The target is Nucleic acid binding OB-fold tRNA/helicase-type, from Methanococcus maripaludis.

Target sequence: MYNLQKIGEIDQSLIENKIAIIGTVIGLENDENYDKLEIEDASGKIIISKDKSVKLTTGSRILAFGTLKITPKGLIIFSEAIVDISESSPKLLGKFMEKIKNYEI

Starting minibinder sequence: MSSEADPGLNLVAQVLRIARRKGISLSDAEIFEKIMRFADRNPSEFDGFLERFRRGDPSERERVARELLREALKQ

Predicted complex (target, then binder):
Amino acid sequence: MYNLQKIGEIDQSLIENKIAIIGTVIGLENDENYDKLEIEDASGKIIISKDKSVKLTTGSRILAFGTLKITPKGLIIFSEAIVDISESSPKLLGKFMEKIKNYEI
Amino acid sequence: MSSEADPGLNLVAQVLRIARRKGISLSDAEIFEKIMRFADRNPSEFDGFLERFRRGDPSERERVARELLREALKQ
């Protein structure tokens, strides 16, 4: 089960856990097999690997689901799904996110 | 930390996984948009999906996610 995390709260204790984040793409690195994204929210920055079939640009806003891993270069999220929410209606998205976040209480 | 996951977020994640498993040609963003539209147009029915998912065992969660995908694809 995924837990929505603030990026700044992600640490080694969450390795191998399923996490979700919302943030902005501030960096892209294309590689032969996988691409890497640098994602930022108000609390921090993190690297996410993505499938090359997922097309994103800097400035895109995303909701990402993945598993936290440790690599020689540090903590990275291996993405399992990435939703580009850049062009979503702000009103519709806000209403929807409020509903699904508040359902727990 | 126990299963204090966000059940709504996890319902969405499971719908996206089912859509990919079924080979649906829509992107994750397109399916997400359709889920949002369904929830906006049918708030009581969507609340029912959330409650069934929250209370359900793994089999019920899978069934709920499949039903939501079906409704979302009508949007």

All structures and binding outcomes here are in silico predictions, and none was measured.

The first mutant combined P7S, F32Y, R37Y and D40L in the binder. F32, on helix 2, sat among the target's L63, V83, I85, L93 and F96, and D40 formed a salt bridge with its K95. R37 only brushed the target's L92, and P7 had no stable partner. The set was predicted to be very harmful. Y32 lost L63, L40 lost the salt bridge, and the binder's M36 slipped off L93. A hydroxyl may fit poorly in so hydrophobic a patch, but no single swap could be blamed.

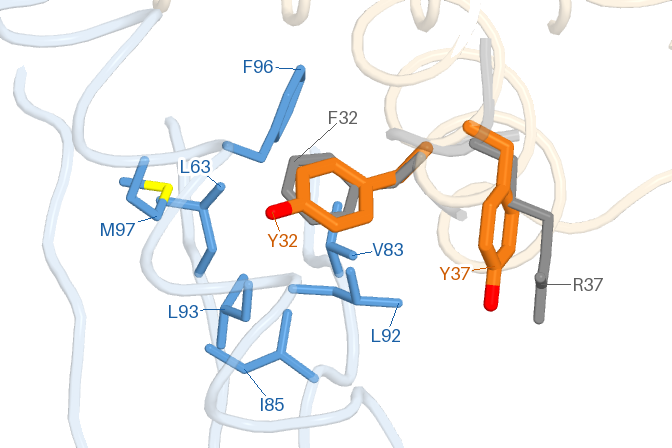
F32Y and R37Y near the target's L63, V83, L92 and F96, with old side chains gray, new ones orange and target residues blue. The close-ups each come from a single predicted structure, whose polar contacts are dashed; some don't hold up in repeat predictions, and the text doesn't count them.

L50F changed a leucine on helix 3 that rested against the target's K99. It was predicted to be harmless, with no gain. The ring lay against the target's Y103 instead, probably trading one modest contact for another, and the starting design remained the running best.

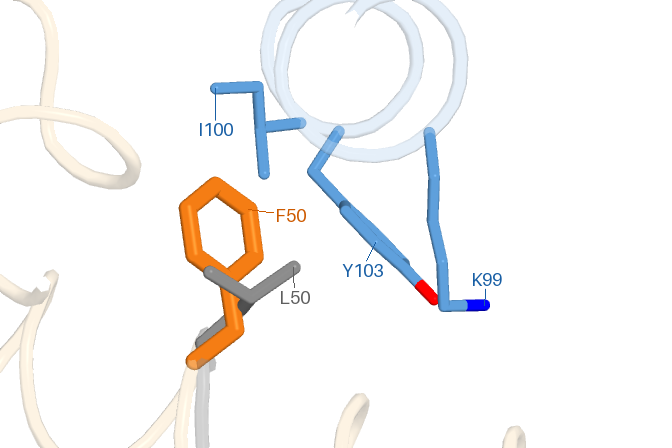
L50F with the target's K99, I100 and Y103.

Next came A5S, L9V, E51I and R54W. A5, in the opening loop, touched the target's M1, and L9, on helix 1, met its L4, L63 and F65. E51 and R54 made no lasting contact. The mutant scored level with the running best and was set aside. V9 kept F65 and exchanged L4 and L63 for the target's I100, S5 added a backbone hydrogen bond to N3, and I51 reached I105. Gains and losses may have cancelled.

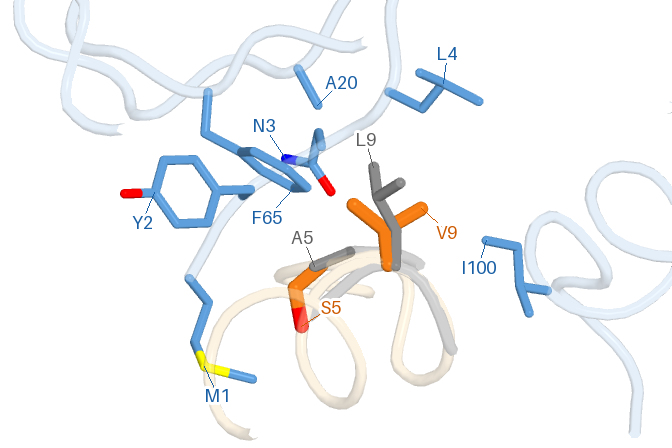
L9V and A5S with the target's M1, N3, L4, F65 and I100.

N10L, V12L, A13G and D47P were made together. N10 hydrogen-bonded to the backbone of the target's Y2, V12 touched its F96, A13 lay against its Y2 and F65, and D47 paired with its K99. This mutant ranked far worse. The hydrogen bond and salt bridge disappeared, L12 turned to F65, and G13 hardly reached the target. Glycine and proline also tend to destabilize helices, so the cost could have come from both lost contacts and a looser scaffold.

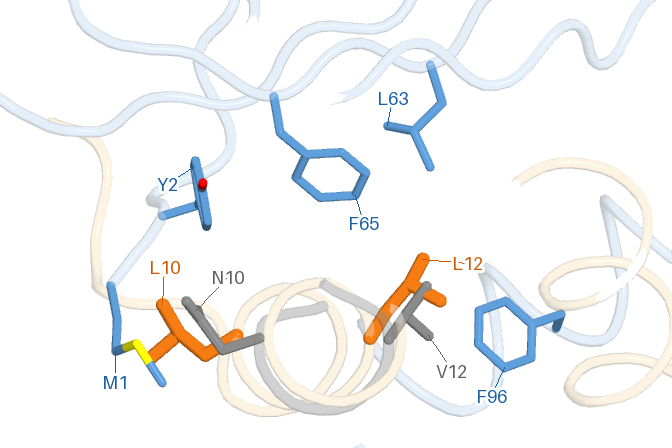
N10L and V12L with the target's M1, Y2, F65 and F96.

M36H replaced a helix 2 methionine nestled against the target's L92, L93 and F96. On its own, the swap was predicted to be severely damaging. Histidine gained a hydrogen bond to the L92 backbone but lost L93, and the binder's V12, F32 and D40 each gave up contact as well. A rigid, polar ring probably could not fill this nonpolar surface as flexible methionine did.

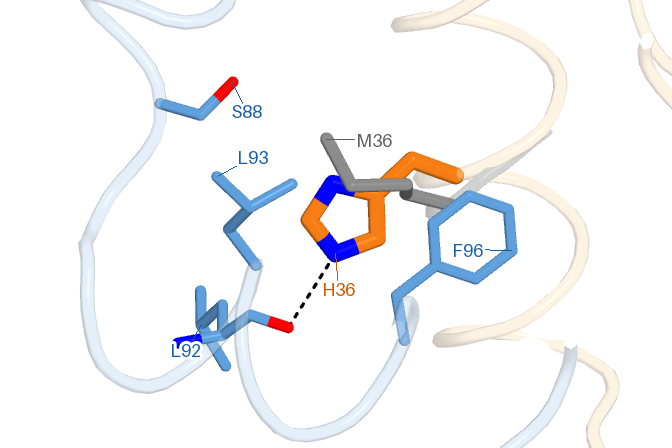
M36H with the target's S88, L92, L93 and F96.

E51Q removed the charge from a helix 3 residue with no regular target partner. It ranked neither better nor worse. Q51 lay against the target's Y103 and hydrogen-bonded to it, while the binder's R20 lost its bond to the backbone of the target's E80. These peripheral bonds either offset each other or mattered little.

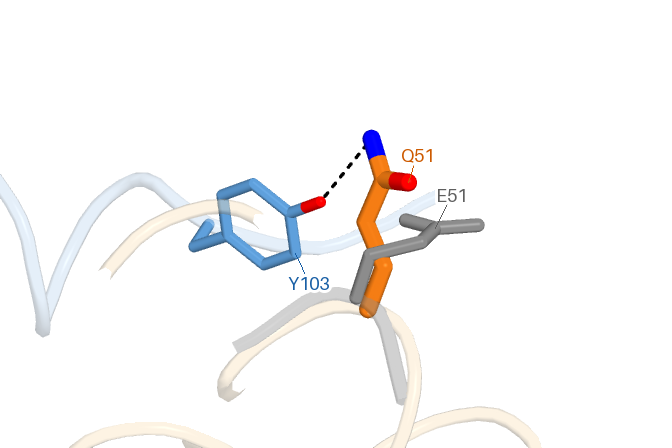
E51Q beside the target's Y103.

L16Y enlarged a helix 1 residue that only grazed the target's F65, A81 and V83. The mutant scored far below the running best. Tyrosine made fuller contact with those same residues, so the contacts did not explain the drop. The ring may have crowded the space, or buried its hydroxyl without a partner.

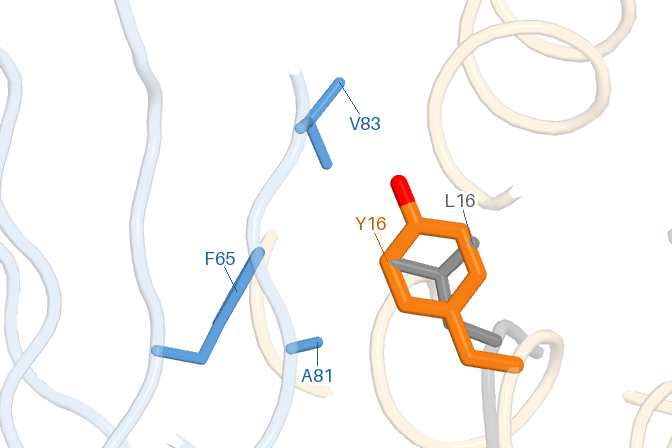
L16Y with the target's F65, A81 and V83.

Another mutant carried A5I, R20K, F32L and D47R. A5 touched the target's M1, R20 bonded to its E80 backbone, F32 filled the patch from L63 to F96, and D47 paired with K99. The combination was predicted to be highly harmful. L32 kept only V83, K20 lost the hydrogen bond, and R47 turned to Y103, leaving the binder's D40 to pair with K99. The underfilled hydrophobic patch was a plausible cause, although the swaps were not separated.

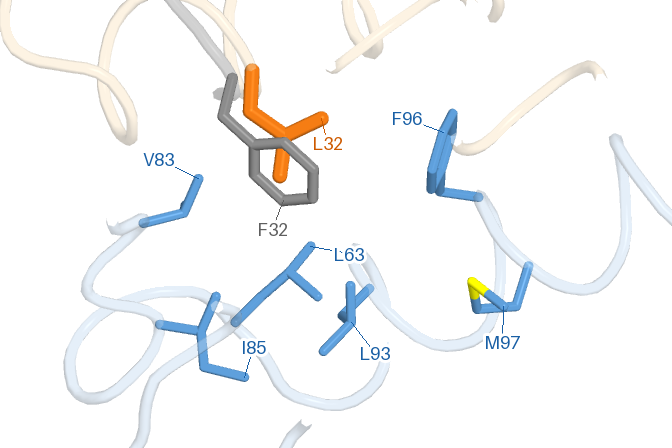
F32L with the target's L63, V83, I85, L93 and F96.

A13Q, L16I, M36I and L50F followed. A13 met the target's Y2 and F65, L16 skimmed its F65, A81 and V83, M36 covered L92, L93 and F96, and L50 touched K99. The mutant ranked much worse. Q13 kept its partners and F50 reached I100 and Y103, but I16 only skimmed V83, I36 lost L93, and the binder's F32 came away from L63 and F96. Since L50F alone had been harmless, suspicion fell on the others, particularly the shorter, branched side chain at 36.

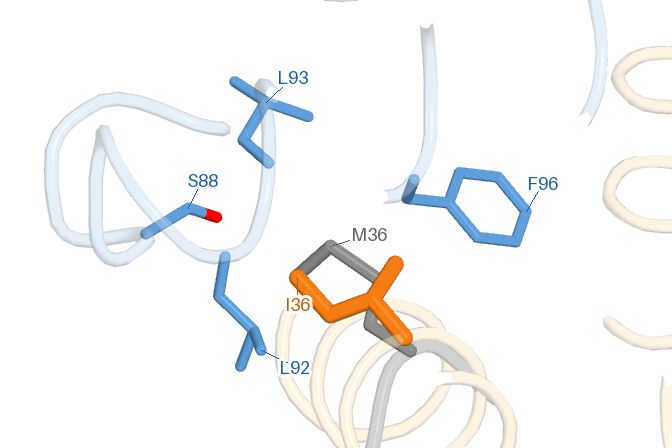
M36I with the target's L92, L93 and F96.

D6Y, L9F, E33D and P43F came as a set. D6 hydrogen-bonded to the backbone of the target's L4, and L9 lay against its L4, L63 and F65. E33 lightly touched the target's S88 and L92, and P43 its K99. The mutant scored below the running best. F9 added M97, I100 and K101, while Y6 gave up the hydrogen bond and leaned on N3 and E104. The extra bulk may have strained the fit of helix 1, but the cause was unresolved.

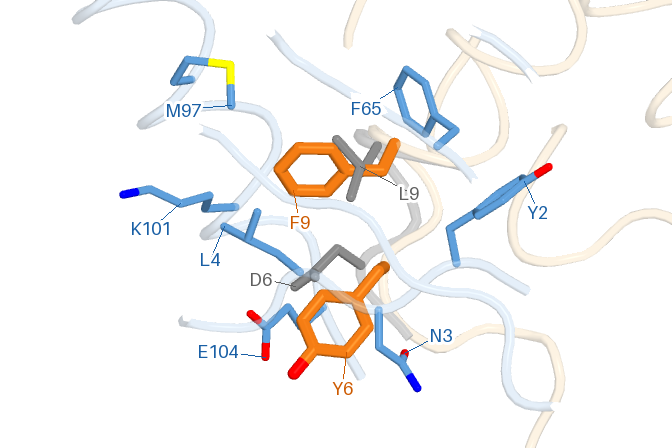
L9F and D6Y with the target's N3, L4, F65, M97, K101 and E104.

D28K reversed a charge on helix 2, where aspartate had made only faint contact with the target's A81, I82 and V83. The swap was predicted to be helpful, and this mutant became the running best. K28 settled against A81, while the binder's R20 lost its bond to the E80 backbone. That target strand carries the acidic E80 and D84, so a positive charge may have suited it better, although no salt bridge appeared.

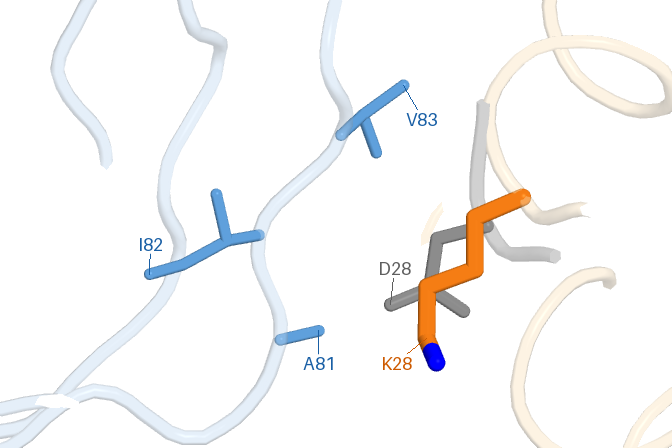
D28K with the target's A81, I82 and V83.

With K28 now carried forward, D47Q neutralized the helix 3 partner of the target's K99. It was predicted to be tolerated, without improvement. Q47 only brushed K99 and Y103, and the binder's L50 picked up I100. The salt bridge was apparently dispensable, perhaps because it was exposed to water.

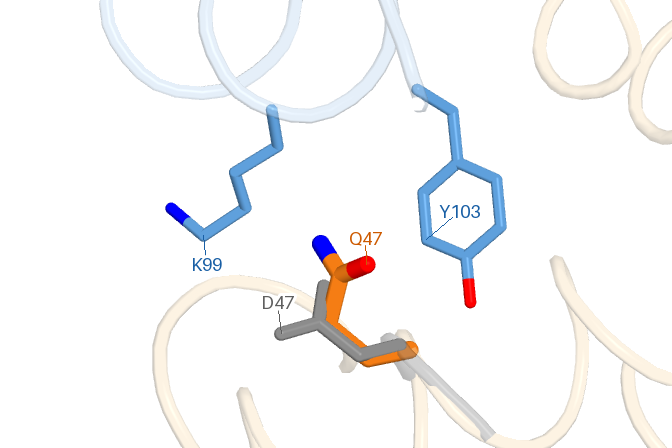
D47Q with the target's K99 and Y103.

D6S shortened a residue that, in the running best, bonded to the target's L4 backbone but also sat close to the like charge of its E104. The ranking was essentially unchanged. Serine made only glancing contact with Y2, N3 and E104. Relief of the repulsion may have balanced the lost hydrogen bond.

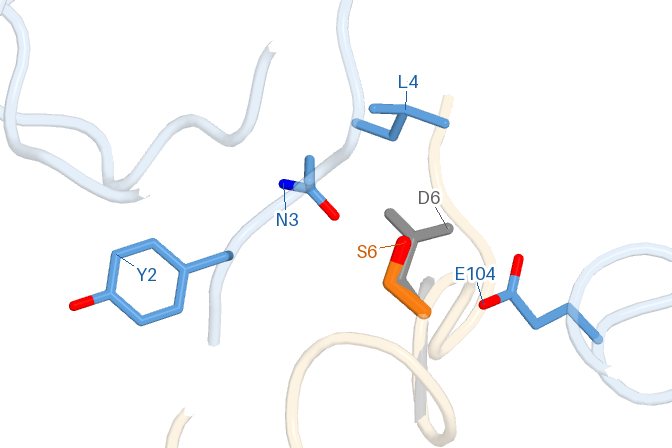
D6S with the target's Y2, N3, L4 and E104.

E51D trimmed a glutamate that by now hydrogen-bonded to the target's Y103 through both side chain and backbone. It scored on a par with the running best. D51 scarcely reached Y103, but the binder's R54 bonded to it instead, suggesting that this edge could rearrange at little cost.

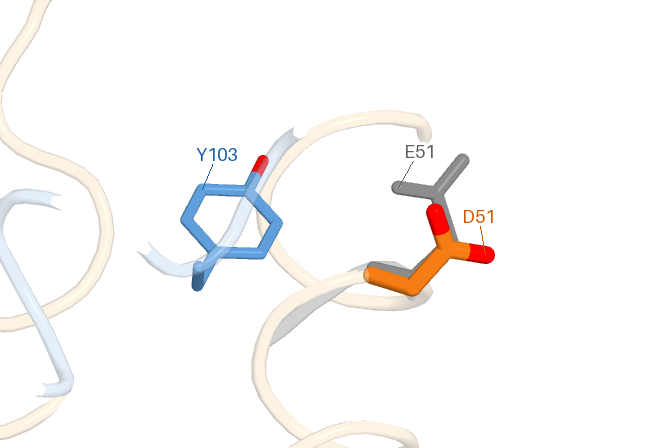
E51D beside the target's Y103.

D6L, F32L, E33R and M36S were then combined. D6 contacted the target's L4 and E104, and E33 skirted its S88, S89 and L92. F32 and M36 together covered the hydrophobic surface around its L93 and F96. The mutant was predicted to be strongly damaging. L32 lost L63 and I85, S36 kept only F96, R33 had no stable partner, and L6 lay against L4 and K101. Shrinking both central side chains probably left the interface hollow, consistent with the result for M36H.

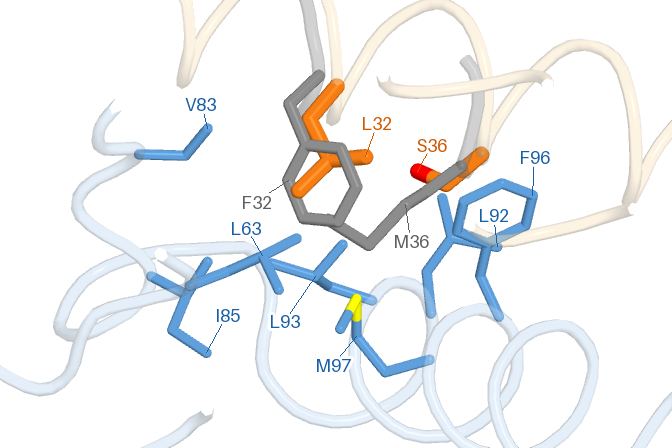
F32L and M36S with the target's L63, I85, L92, L93 and F96.

A5I enlarged a loop residue that now only grazed the target's N3 and E104. It was predicted to be harmless but brought no advantage. I5 reached the target's M1, while the binder's D6 lost its bond to the L4 backbone. Contact between these chain ends probably counted for little.

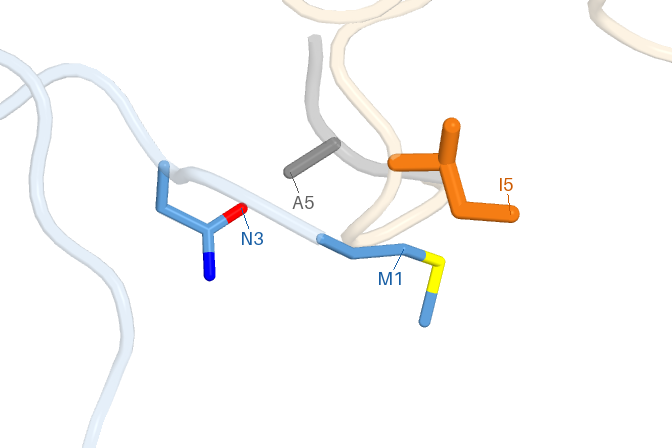
A5I with the target's M1 and N3.

A13L lengthened the helix 1 alanine facing the target's Y2 and F65. The mutant ranked alongside the running best and was not kept. Leucine retained both partners and extended to the target's E80, which also formed a salt bridge with the binder's R17. There seemed to be room for a larger aliphatic group, though filling it was not enough for a gain.

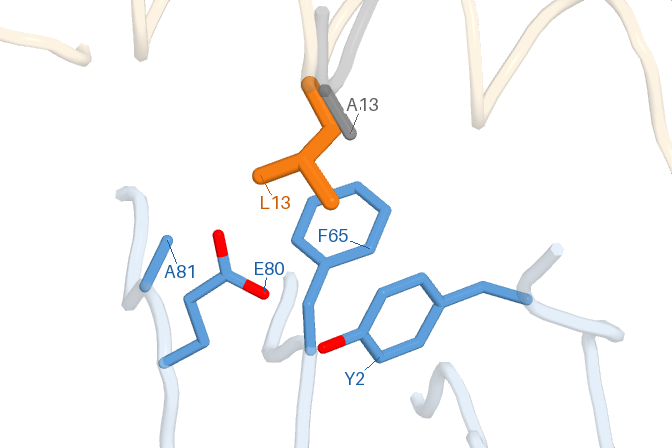
A13L with the target's Y2, F65, E80 and A81.

The next mutant brought together D6S, P7I, A13L and E33D. D6 bonded to the target's L4 and lay near its E104, which P7 also touched. A13 faced Y2 and F65, and E33 skimmed S88, S89 and L92. The set was predicted to be advantageous and became the running best. The backbones of S6 and I7 hydrogen-bonded to E104, I7 also met M1 and Y103, and L13 again reached E80, while D33 stayed marginal. Unlike proline, isoleucine has a backbone NH to donate, which made P7I an appealing explanation. However, it was never tried alone, and D6S and A13L, each neutral singly, may have contributed in combination.

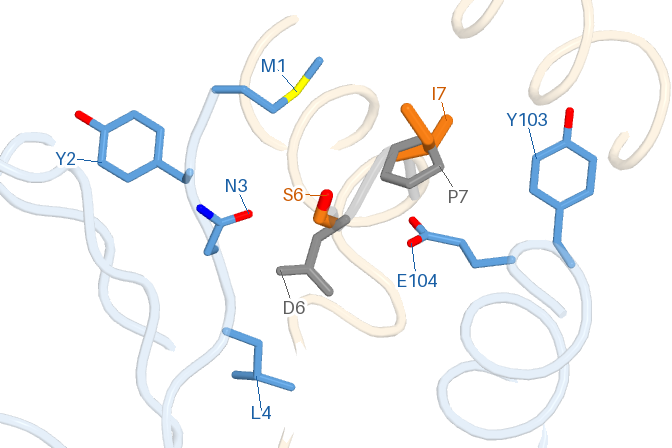
D6S and P7I with the target's M1, L4, Y103 and E104.

R17W replaced a helix 1 arginine that paired with the target's E80 but also lay near its positively charged K18. The mutant scored about the same as the running best and was not adopted. Tryptophan rested against the target's Y2, and the binder's L13 lost E80. An attraction and a repulsion were removed together, which may explain the lack of change.

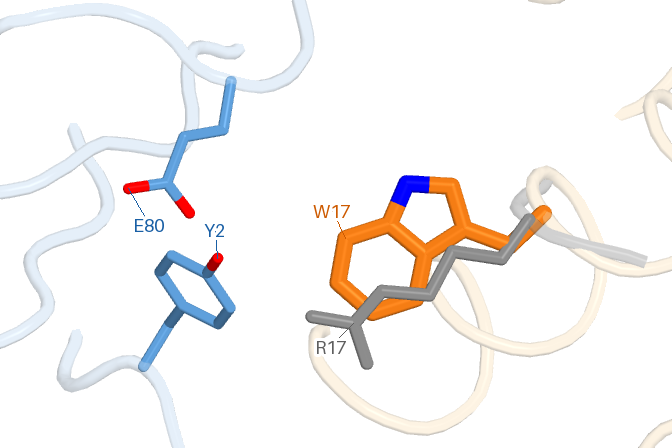
R17W with the target's Y2 and E80.

The best design overall carried D6S, P7I, A13L, D28K and E33D. It ranked far better than the start, and its interface was predicted with confidence.

Final sequence: MSSEASIGLNLVLQVLRIARRKGISLSKAEIFDKIMRFADRNPSEFDGFLERFRRGDPSERERVARELLREALKQ

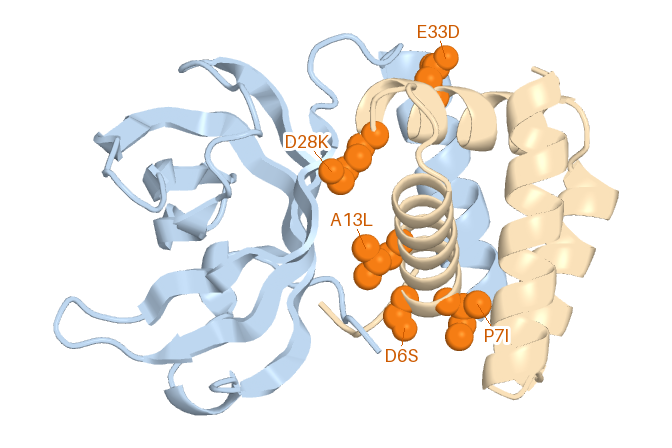
The final complex, with the target pale blue, the binder pale orange and side chains that differ from the start shown as orange spheres.

The predictions favored a binder that closely covered the target's hydrophobic surface of L63, F65, V83, I85, L92, L93 and F96. Helix 2 supplied the centre with F32 and M36, supported at the target's F96 by the binder's V12, I35, A39 and F46. The clearest case was for a long, flexible, nonpolar side chain at 36. Every mutant that changed F32 also ranked far worse, though always alongside other swaps. On helix 1, the favored arrangement had aliphatic residues at 9, 13 and 16, with N10 bonded to the target's Y2 backbone.

The gains came at the margins, from lysine at 28 beside the target's acid-bearing strand and from a set of swaps that included S6 and I7 beside its E104. Binder positions 5, 17, 47, 50 and 51 each accepted a replacement with little predicted effect, and the salt bridges from R17 and D47 appeared optional. The predictions argued against smaller or more polar side chains at 32 and 36, tyrosine at 16 and, less directly, glycine or proline within the contacting helices. Added contact alone was a poor guide to predicted binding.